# Antibody recognition of a Methylomonas STAS protein

A surface that mixes exposed hydrocarbon with charged and polar groups poses a double problem: a binder must cover the greasy parts while compensating any polar group that it strips of water. Such a surface, built from helices and loops, was the site on the sulfate transporter/antisigma-factor antagonist STAS protein from Methylomonas. The binder was an antibody Fv. All structures and effects on binding described here were predicted by a model, and none was measured at the bench.

Target sequence: MSFETKIESGILYIKISGRFDFSLHKEFRDASNQFVPDIKKIEVDLSKTDYLDSSALGMLLILRDKAAGNKDAVVIKGATADVKKILQIANFDKLFTVS

Starting design: VH: EVQLQQSGPELEKPGASVKISCMASGYTFTRLNMNWVKQSNGKSLEWIGNIILDSGNSRYNQKFKDKATLTVDKSSSTAYMQLKSLTSEDSAVYYCARERVEPGNLGVLDYWGQGTSVTVSS VL: DIVMTQSPATLSVTPGDRVSLSCRASQSILDFLHWYQQKSHESPRLLIKYGTESVIPSRFSGSGSGSDFTLSINSVEPEDVGVYYCQNGLGFVFTFGSGTKLEIK

Here is the predicted structure of the unmutated complex.
Amino acid sequence: MSFETKIESGILYIKISGRFDFSLHKEFRDASNQFVPDIKKIEVDLSKTDYLDSSALGMLLILRDKAAGNKDAVVIKGATADVKKILQIANFDKLFTVS
Amino acid sequence: EVQLQQSGPELEKPGASVKISCMASGYTFTRLNMNWVKQSNGKSLEWIGNIILDSGNSRYNQKFKDKATLTVDKSSSTAYMQLKSLTSEDSAVYYCARERVEPGNLGVLDYWGQGTSVTVSS
Amino acid sequence: DIVMTQSPATLSVTPGDRVSLSCRASQSILDFLHWYQQKSHESPRLLIKYGTESVIPSRFSGSGSGSDFTLSINSVEPEDVGVYYCQNGLGFVFTFGSGTKLEIK
């Protein structure tokens, strides 16, 4: 599994490959702390995520709090069928832009 | 059918350690977390933590981080919780409880073991 | 940690009564509220997941979302005696309410 971040053109990119669980808490917290005033958007790429649990949902909600509830400031993209269904049942499409 | 069989009652002295087992049958370890719950005085339920059965990665309630250690033995389909430095406050019933990591089941404890009574003498 | 507050602590009823048990979260937990029944000398048993989804068709129904949730029993029977717990299933720490004890008069 891997956890990758970069900042480019005012966007914080986060890519999670494999398991999105609490083992990534430190890396996720460090990435979320890069959300400073000159970052306009966060993109979370879940295209290679094959596991997502309740702790992962909690981490994503931290990003929403840092974006002050701006639905368009946090984009979750590339989720596979099962991961997308987890997000849908959690009503995350009402809290985030999910594509 | 799915069964979670826990080890039997424990009677221990203060300062000792105990290791409780929870053997799972009737399913594979993929997409499952095993949760541990303390029940004090036959009433209060406290979540201790969970362990991802496939990876062995664990997550703890901060209250129990220095008390409990969660492990798994994949070859025997058995999850374990060790409690160390026992005091009378650790006397309780301890449950293992299954969580399926699938759509519609996150955070849901759908099957519980029979419970393991731990009694710490004073 | 999210504090789960259940009321009442004890509910004494007559068979056939319609009853409601309250559970309130200290902050929104979306729909991640689950209900359990624990009968005397038994392990907890899942009744309702995600606030409203009954695990088995039964006299139990759940309602609510966000931070305020209700478990309803439309006609209490003697086998319903036990303690009912709500649980937050969202985020990093799962938490339980203190339980509502259901008794028959």
């Amino acid at each position: 599994m891997s956890f990758e971040t970069k900042i480019e053109s005012g966007i914080l990119y986060i890519k999670i490959s494999g398991r999105f669980d609490f083992s990534l808490h430190k890396e996720f917290r460090d990435a979320s702390n890069q959300f400073v005033p000159d970052i306009k958007k966060i993109e979370v790429d879940l295209s290679k995520t094959d596991y997502l649990d309740s702790s992962a949902l909690g981490m994503l909600l931290i990003l929403r709090d840092k974006a002050a509830g701006n639905k368009d400031a946090v984009v979750i993209k590339g989720a596979t069928a099962d991961v997308k269904k987890i997000l849908q049942i959690a009503n995350f499409d009402k809290l985030f832009t999910v594509s | 059918e799915v069964q979670l069989q826990q080890s039997g009652p424990e009677l221990e002295k203060p300062g000792a350690s105990v290791k409780i087992s929870c053997m799972a049958s009737g399913y594979t370890f993929t997409r499952l977390n095993m949760n541990w719950v303390k029940q004090s005085n036959g009433k209060s339920l406290e979540w201790i933590g969970n362990i991802i059965l496939d990876s062995g990665n664990s997550r703890y309630n901060q209250k129990f981080k220095d008390k409990a250690t969660l492990t798994v033995d994949k070859s025997s389909s058995t999850a374990y919780m060790q409690l160390k430095s026992l005091t009378s406050e650790d006397s309780a019933v301890y449950y293992c409880a299954r969580e399926r990591v699938e759509p519609g089941n996150l955070g849901v404890l759908d099957y519980w073991g029979q419970g393991t009574s731990v009694t710490v003498s004073s | 940690d999210i504090v789960m507050t259940q009321s009442p602590a004890t509910l004494s009823v007559t068979p056939g009564d319609r009853v409601s048990l309250s559970c309130r979260a200290s902050q929104s937990i979306l729909d991640f509220l689950h209900w359990y029944q624990q009968k005397s000398h038994e392990s907890p048993r899942l009744l309702i997941k995600y606030g409203t989804e009954s695990v088995i068709p039964s006299r139990f129904s759940g309602s609510g979302s966000g931070s305020d949730f209700t478990l309803s029993i439309n006609s209490v029977e003697p086998e319903d005696v036990g303690v009912y717990y709500c649980q937050n299933g969202l985020g990093f720490v799962f938490t339980f309410g203190s339980g509502t004890k259901l008794e028959i008069k």

The prefixes H: and L: mark the antibody's heavy and light chains, each numbered sequentially, and target residues carry no prefix. Each trial was made on the template, the best design up to that point, and compared with it.

## The CDR-H3 loop

Trial 1 combined H:V101A and H:G104N, both in CDR-H3, and ranked higher than the starting design. Alanine kept the valine's contact with Tyr51 but gave up Asp53, while asparagine, like the glycine before it, only grazed Ile89. Elsewhere, L:Tyr50 settled against Ile89 and L:Gly91 gained a hydrogen bond to Ser54, although other contacts lapsed, including the bond from L:Asp31 to Asn91. The benefit may have come from a small resettling of the interface. Both substitutions entered the template.

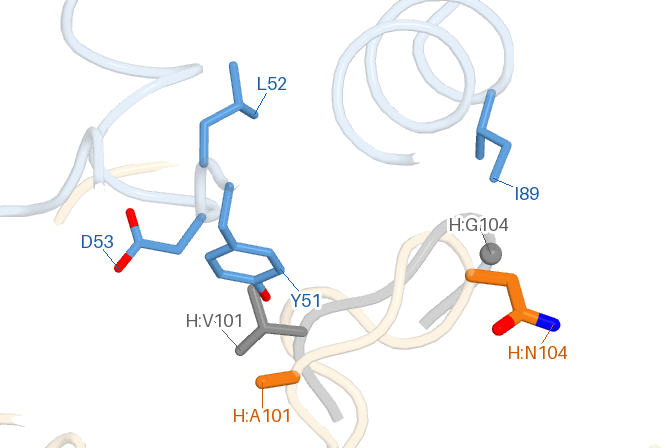
H:V101A and H:G104N are shown with Tyr51, Asp53 and Ile89, with old side chains gray, new ones orange and target residues blue. Dashes in these pictures mark polar contacts in a single prediction; the discussion ignores those that don't recur across predictions.

Trial 2, H:P103G with H:L106H, was far less likely to bind, by the model. The proline had rested on Asp82, Lys85 and Ile86, and the leucine on Asp53, Leu57 and Ile86. The variant could not be placed reliably. A looser backbone and a polar ring facing aliphatic side chains were both plausible causes.

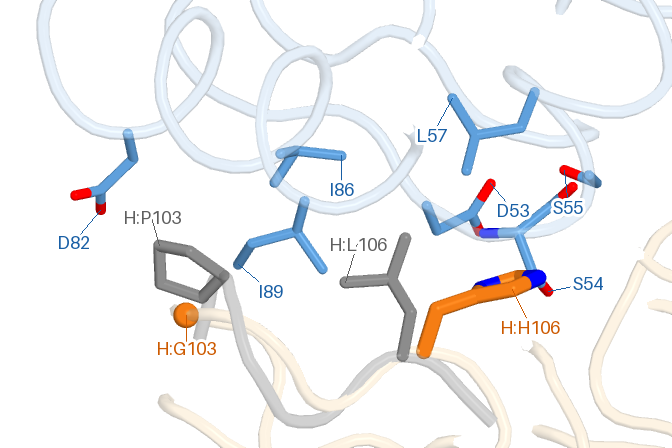
H:P103G and H:L106H are laid onto the template's pose beside Asp53, Leu57, Asp82 and Ile86.

## CDR-L3 and the helix starting at Ser54

In trial 3, L:L90W and L:G91H in CDR-L3 ranked far lower. The leucine had covered Leu57 and Leu61, while the glycine's backbone had hydrogen-bonded to Ser54. No dependable pose emerged, perhaps because two large rings could not fit where the loop ran so close to the helix.

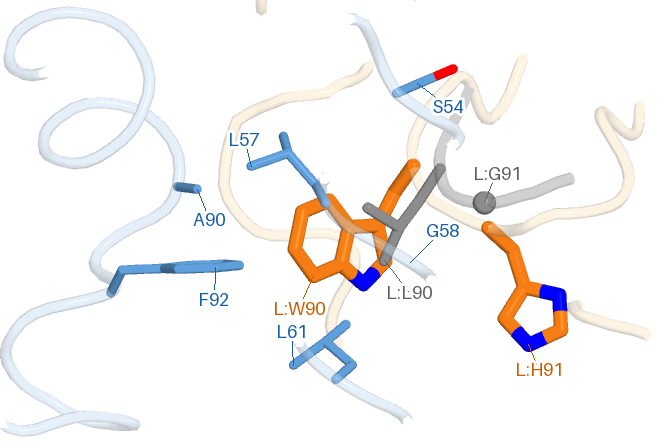
L:L90W and L:G91H appear with Ser54, Leu57 and Leu61.

Trial 4 paired L:F32Y in CDR-L1 with L:F92D in CDR-L3 and was greatly inferior by the score. L:Phe32 had touched Leu57 and Ala90, and L:Phe92 had nestled among Phe22, His25, Ser55, Met59 and Ile62. The variant's position was uncertain. Burying a carboxylate in that largely nonpolar patch would be expected to cost much, though the tyrosine's hydroxyl may also have contributed.

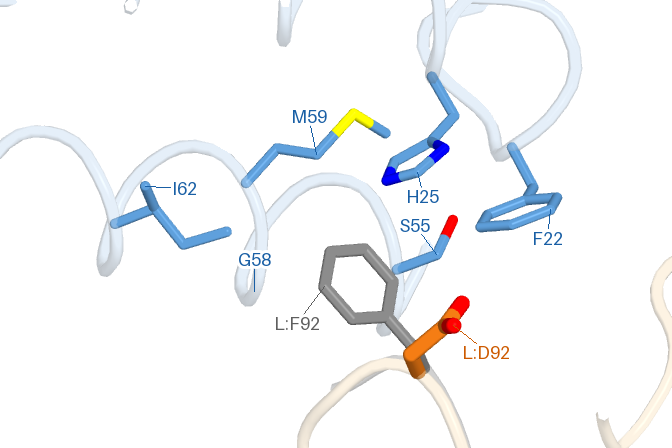
L:F92D is overlaid on the template's pose among Phe22, His25, Met59 and Ile62.

H:I52V in CDR-H2 and L:G91P, in trial 5, ranked much lower. The pose shifted: valine left the isoleucine's partner Asp21 and merely brushed Asp65, while proline lay against Leu61 without the glycine's bonds to Ser54. H:Arg59 also lost Ser54 and Ser55. Proline lacks an amide hydrogen and restricts the backbone, which may have undone this polar attachment.

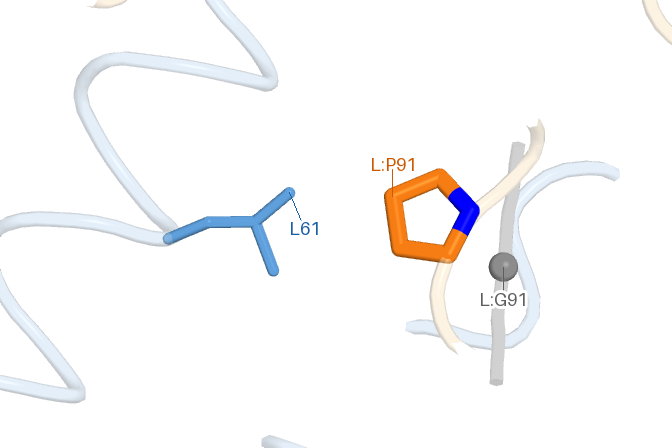
L:G91P is shown beside Leu61, with the old binder laid onto the new pose.

## The Ile89 helix and the light-chain aromatics

Trial 6 introduced H:P103I and H:N104L, leaving the design much less likely to bind, by the model. Isoleucine kept Asp82 but exchanged the proline's Lys85 and Ile86 for Tyr51, Leu52 and Val83. Leucine skimmed Lys85 instead of Ile89. Extra hydrocarbon apparently could not replace the proline's fit against the helix.

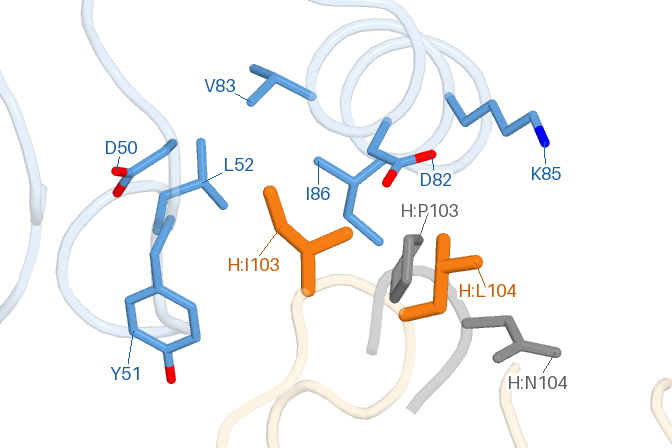
H:P103I and H:N104L are drawn with Tyr51, Leu52, Asp82, Val83 and Lys85.

The CDR-L3 substitutions of trial 7, L:F92Y and L:F94Y, proved far inferior by the score. The first ring had occupied the patch around Met59 and the second had leaned on Ser54. With just two hydroxyls added, the model found no convincing arrangement, suggesting that at least one lacked room or a polar partner.

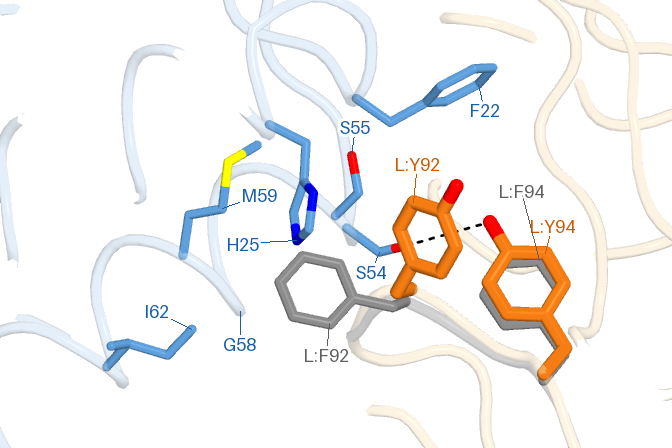
L:F92Y and L:F94Y appear with Phe22, Ser54, Met59 and Ile62.

Trial 8, H:R100D in CDR-H3 with L:Y50H in CDR-L2, ranked far lower. The arginine had only brushed Tyr51, and aspartate made no lasting contact. Histidine scarcely reached Ile89, which tyrosine had covered, and the contacts of L:Leu30 with Leu95 and L:Leu90 with Leu61 disappeared. Either thinner hydrophobic packing or the charge reversal could have been responsible.

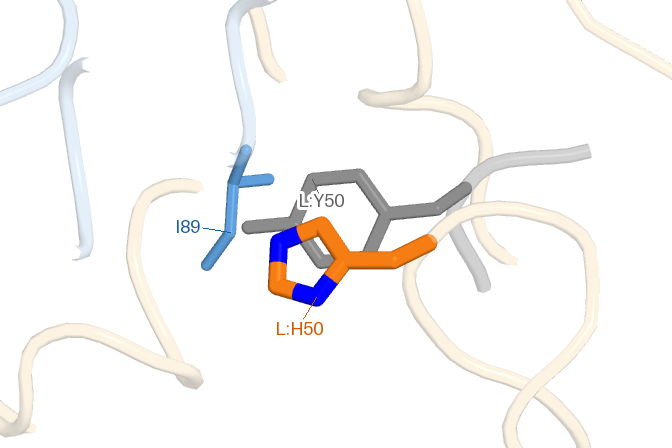
L:Y50H is shown next to Ile89.

With H:P103G and H:N104Y, trial 9 was much inferior by the score. Tyrosine lay against Ile89 more fully than asparagine had, but glycine retained only a glancing touch on Ile86. Losing the proline's packing and rigidity probably outweighed the new aromatic contact.

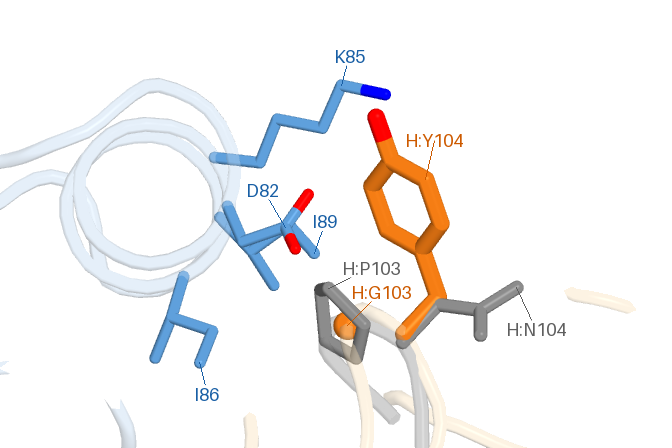
H:P103G and H:N104Y are drawn with Asp82, Lys85, Ile86 and Ile89.

## Around Phe22 and Ser54

By the model, H:R100V with L:G91N made the trial 10 design far less likely to bind. It had no trustworthy pose. The arginine had offered little direct contact, whereas the glycine had bonded to Ser54. As in trials 3 and 5, a side chain there may have obstructed that close approach, although the glycine was never changed alone.

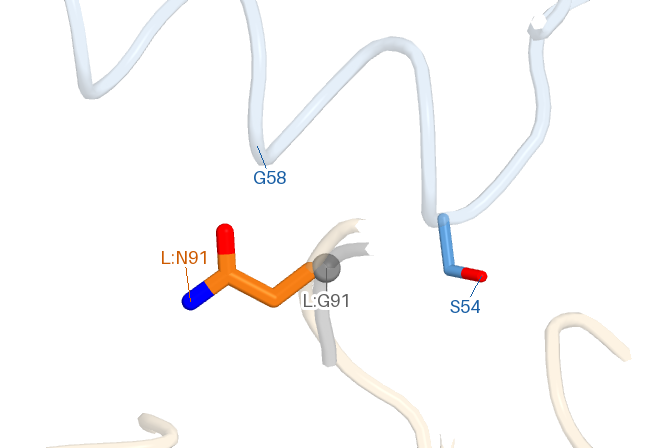
L:G91N appears beside Ser54 and Gly58.

Trial 11 joined H:N33E in CDR-H1 to L:F92W and ranked much lower. The asparagine had hardly met Tyr51, while the phenylalanine had been surrounded by Phe22, Met59 and their neighbours. No pose was secure. The indole may have been too large, or the added charge unwelcome.

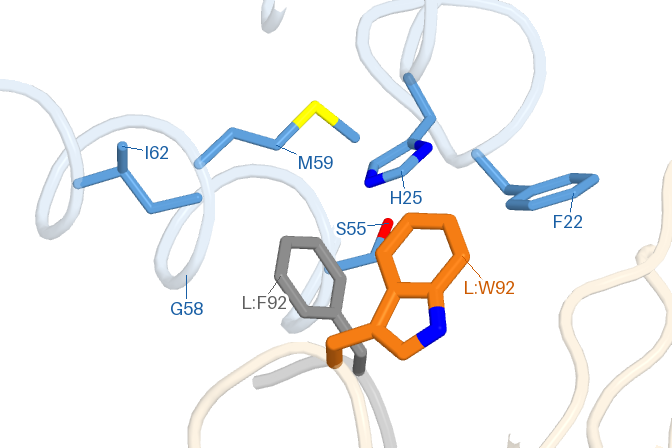
L:F92W is shown among Phe22, His25, Met59 and Ile62.

In trial 12, H:R59N in CDR-H2 and H:P103E were greatly inferior by the score. The arginine had stretched across Phe22 and Ser55 and hydrogen-bonded to Ser54. The complex was left unresolved, but asparagine was probably too short to do the same, and glutamate would have put negative charge near Asp82.

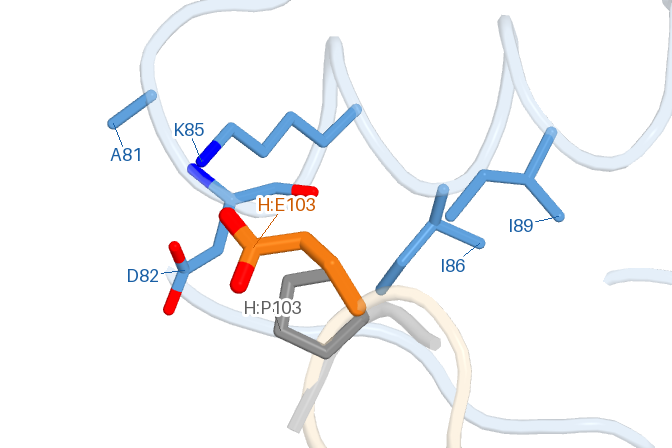
H:P103E is laid onto the template's pose near Asp82, Lys85 and Ile86.

Trial 13, H:R59W with L:F92M, also ranked far lower. Both original side chains had touched Phe22 and Ser55, and without them the model could not seat the antibody with confidence. Tryptophan lacks arginine's flexible reach and methionine lacks a flat ring, so shape seemed to matter beyond hydrophobicity.

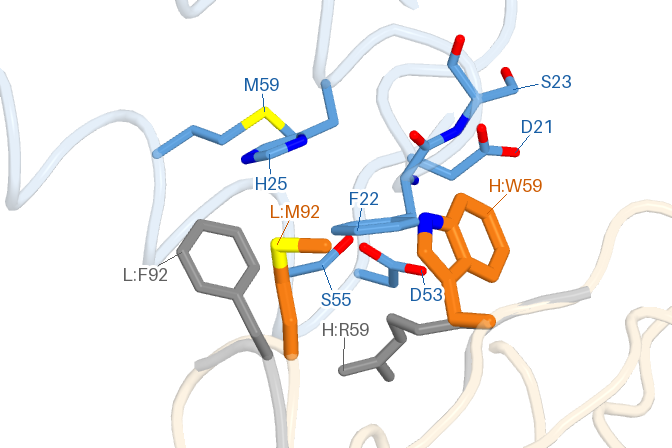
H:R59W and L:F92M are overlaid on the template's pose with Phe22, His25, Ser55 and Met59.

H:R59Y and H:P103E left trial 14 much less likely to bind, by the model. Again no reliable pose replaced the arginine's hold on Ser54 and the proline's on the helix. Because trial 12 shared the glutamate, that substitution alone could have explained both results.

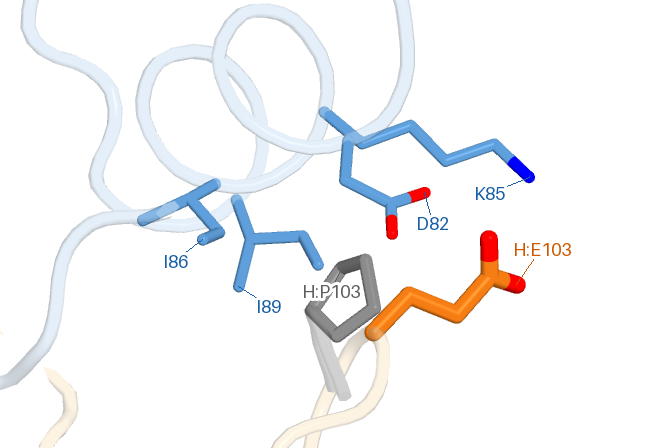
H:P103E is superimposed on the template's pose beside Asp82, Lys85, Ile86 and Ile89.

## The rim of the site

Trial 15 combined H:P103N with L:D31S in CDR-L1 and ranked lower. Asparagine kept Asp82 but left Lys85 and Ile86, touching Tyr51 and hydrogen-bonding to the backbone of Asp50. Serine bonded to the backbone of Ile89, whereas aspartate had only grazed Asn91, and CDR-H2 gained contacts with Phe22 and Ser23. These additions may have softened the loss of proline, since the setback was smaller than in other trials replacing it.

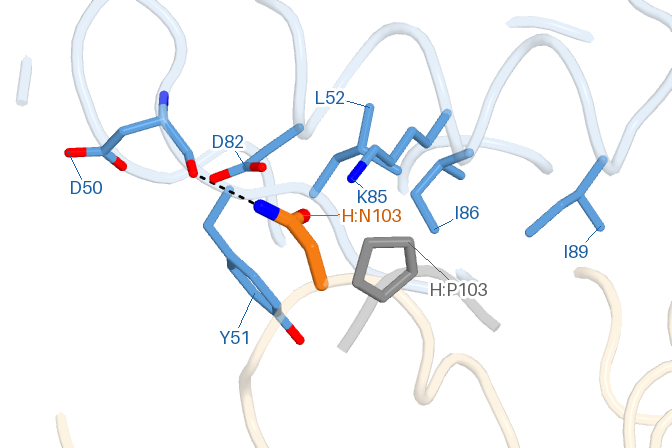
H:P103N is drawn with Asp50, Tyr51, Asp82 and Ile86.

Trial 16, H:I52Y with L:D31R, was superior by the score. Tyrosine lay against Arg19 in place of the isoleucine's contact with Asp21, and arginine hydrogen-bonded to the backbone of Ile89. H:Asn33 also gained a bond to Arg19, and L:Phe92 recovered a contact with Gly58 lost in trial 1. Aromatic rings pair well with guanidinium groups, and arginine can donate to a backbone carbonyl where aspartate cannot, so either substitution may have helped. Both were kept.

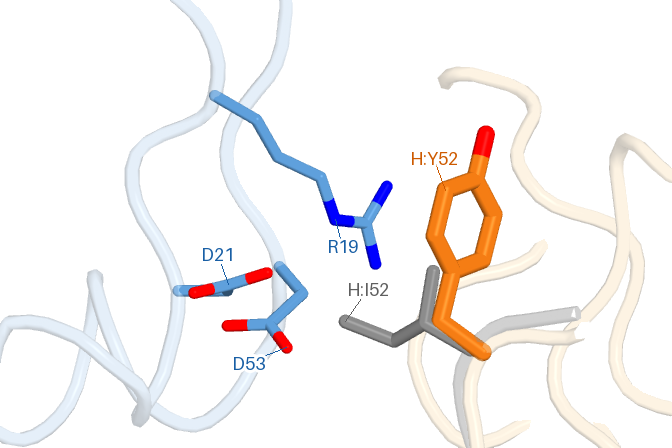
H:I52Y appears with Arg19, Asp21 and Asp53.

## The interface as a whole

The best design came from trial 16, carried H:I52Y, H:V101A, H:G104N and L:D31R, and ranked far higher than the start.

Final design: VH: EVQLQQSGPELEKPGASVKISCMASGYTFTRLNMNWVKQSNGKSLEWIGNIYLDSGNSRYNQKFKDKATLTVDKSSSTAYMQLKSLTSEDSAVYYCARERAEPNNLGVLDYWGQGTSVTVSS VL: DIVMTQSPATLSVTPGDRVSLSCRASQSILRFLHWYQQKSHESPRLLIKYGTESVIPSRFSGSGSGSDFTLSINSVEPEDVGVYYCQNGLGFVFTFGSGTKLEIK

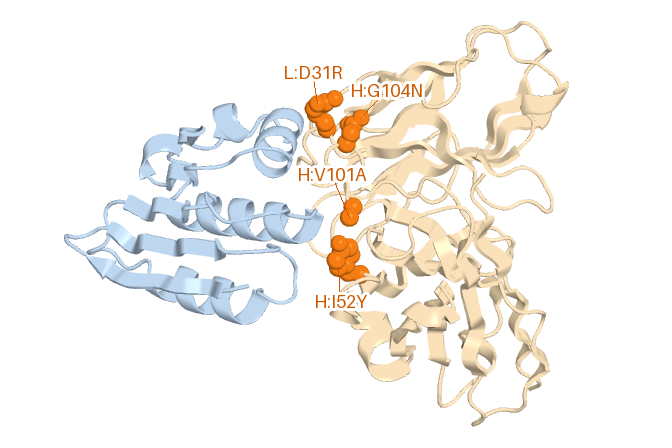
The final complex is shown with the target pale blue, the binder pale orange and the side chains that differ from the start as orange spheres.

Because substitutions came in pairs, preferences at single positions remained inferences. The predictions favored a closely fitted core: L:Phe92 in the patch around Phe22 and Met59, L:Gly91 with its backbone against Ser54, the long hydrogen-bond donor H:Arg59 beside it, and the rigid H:Pro103 on Asp82, Lys85 and Ile86. Nonpolar H:Leu106, L:Leu90 and L:Phe32 enclosed Leu57, while L:Tyr50 covered Ile89.

Around that core, the model preferred a small side chain at H:101 together with asparagine at H:104, and an aromatic ring at H:52 facing Arg19 together with a donor at L:31 for the Ile89 backbone. It disfavored designs that added bulk or polarity to the core, or replaced its glycine or proline, even when new contacts formed elsewhere.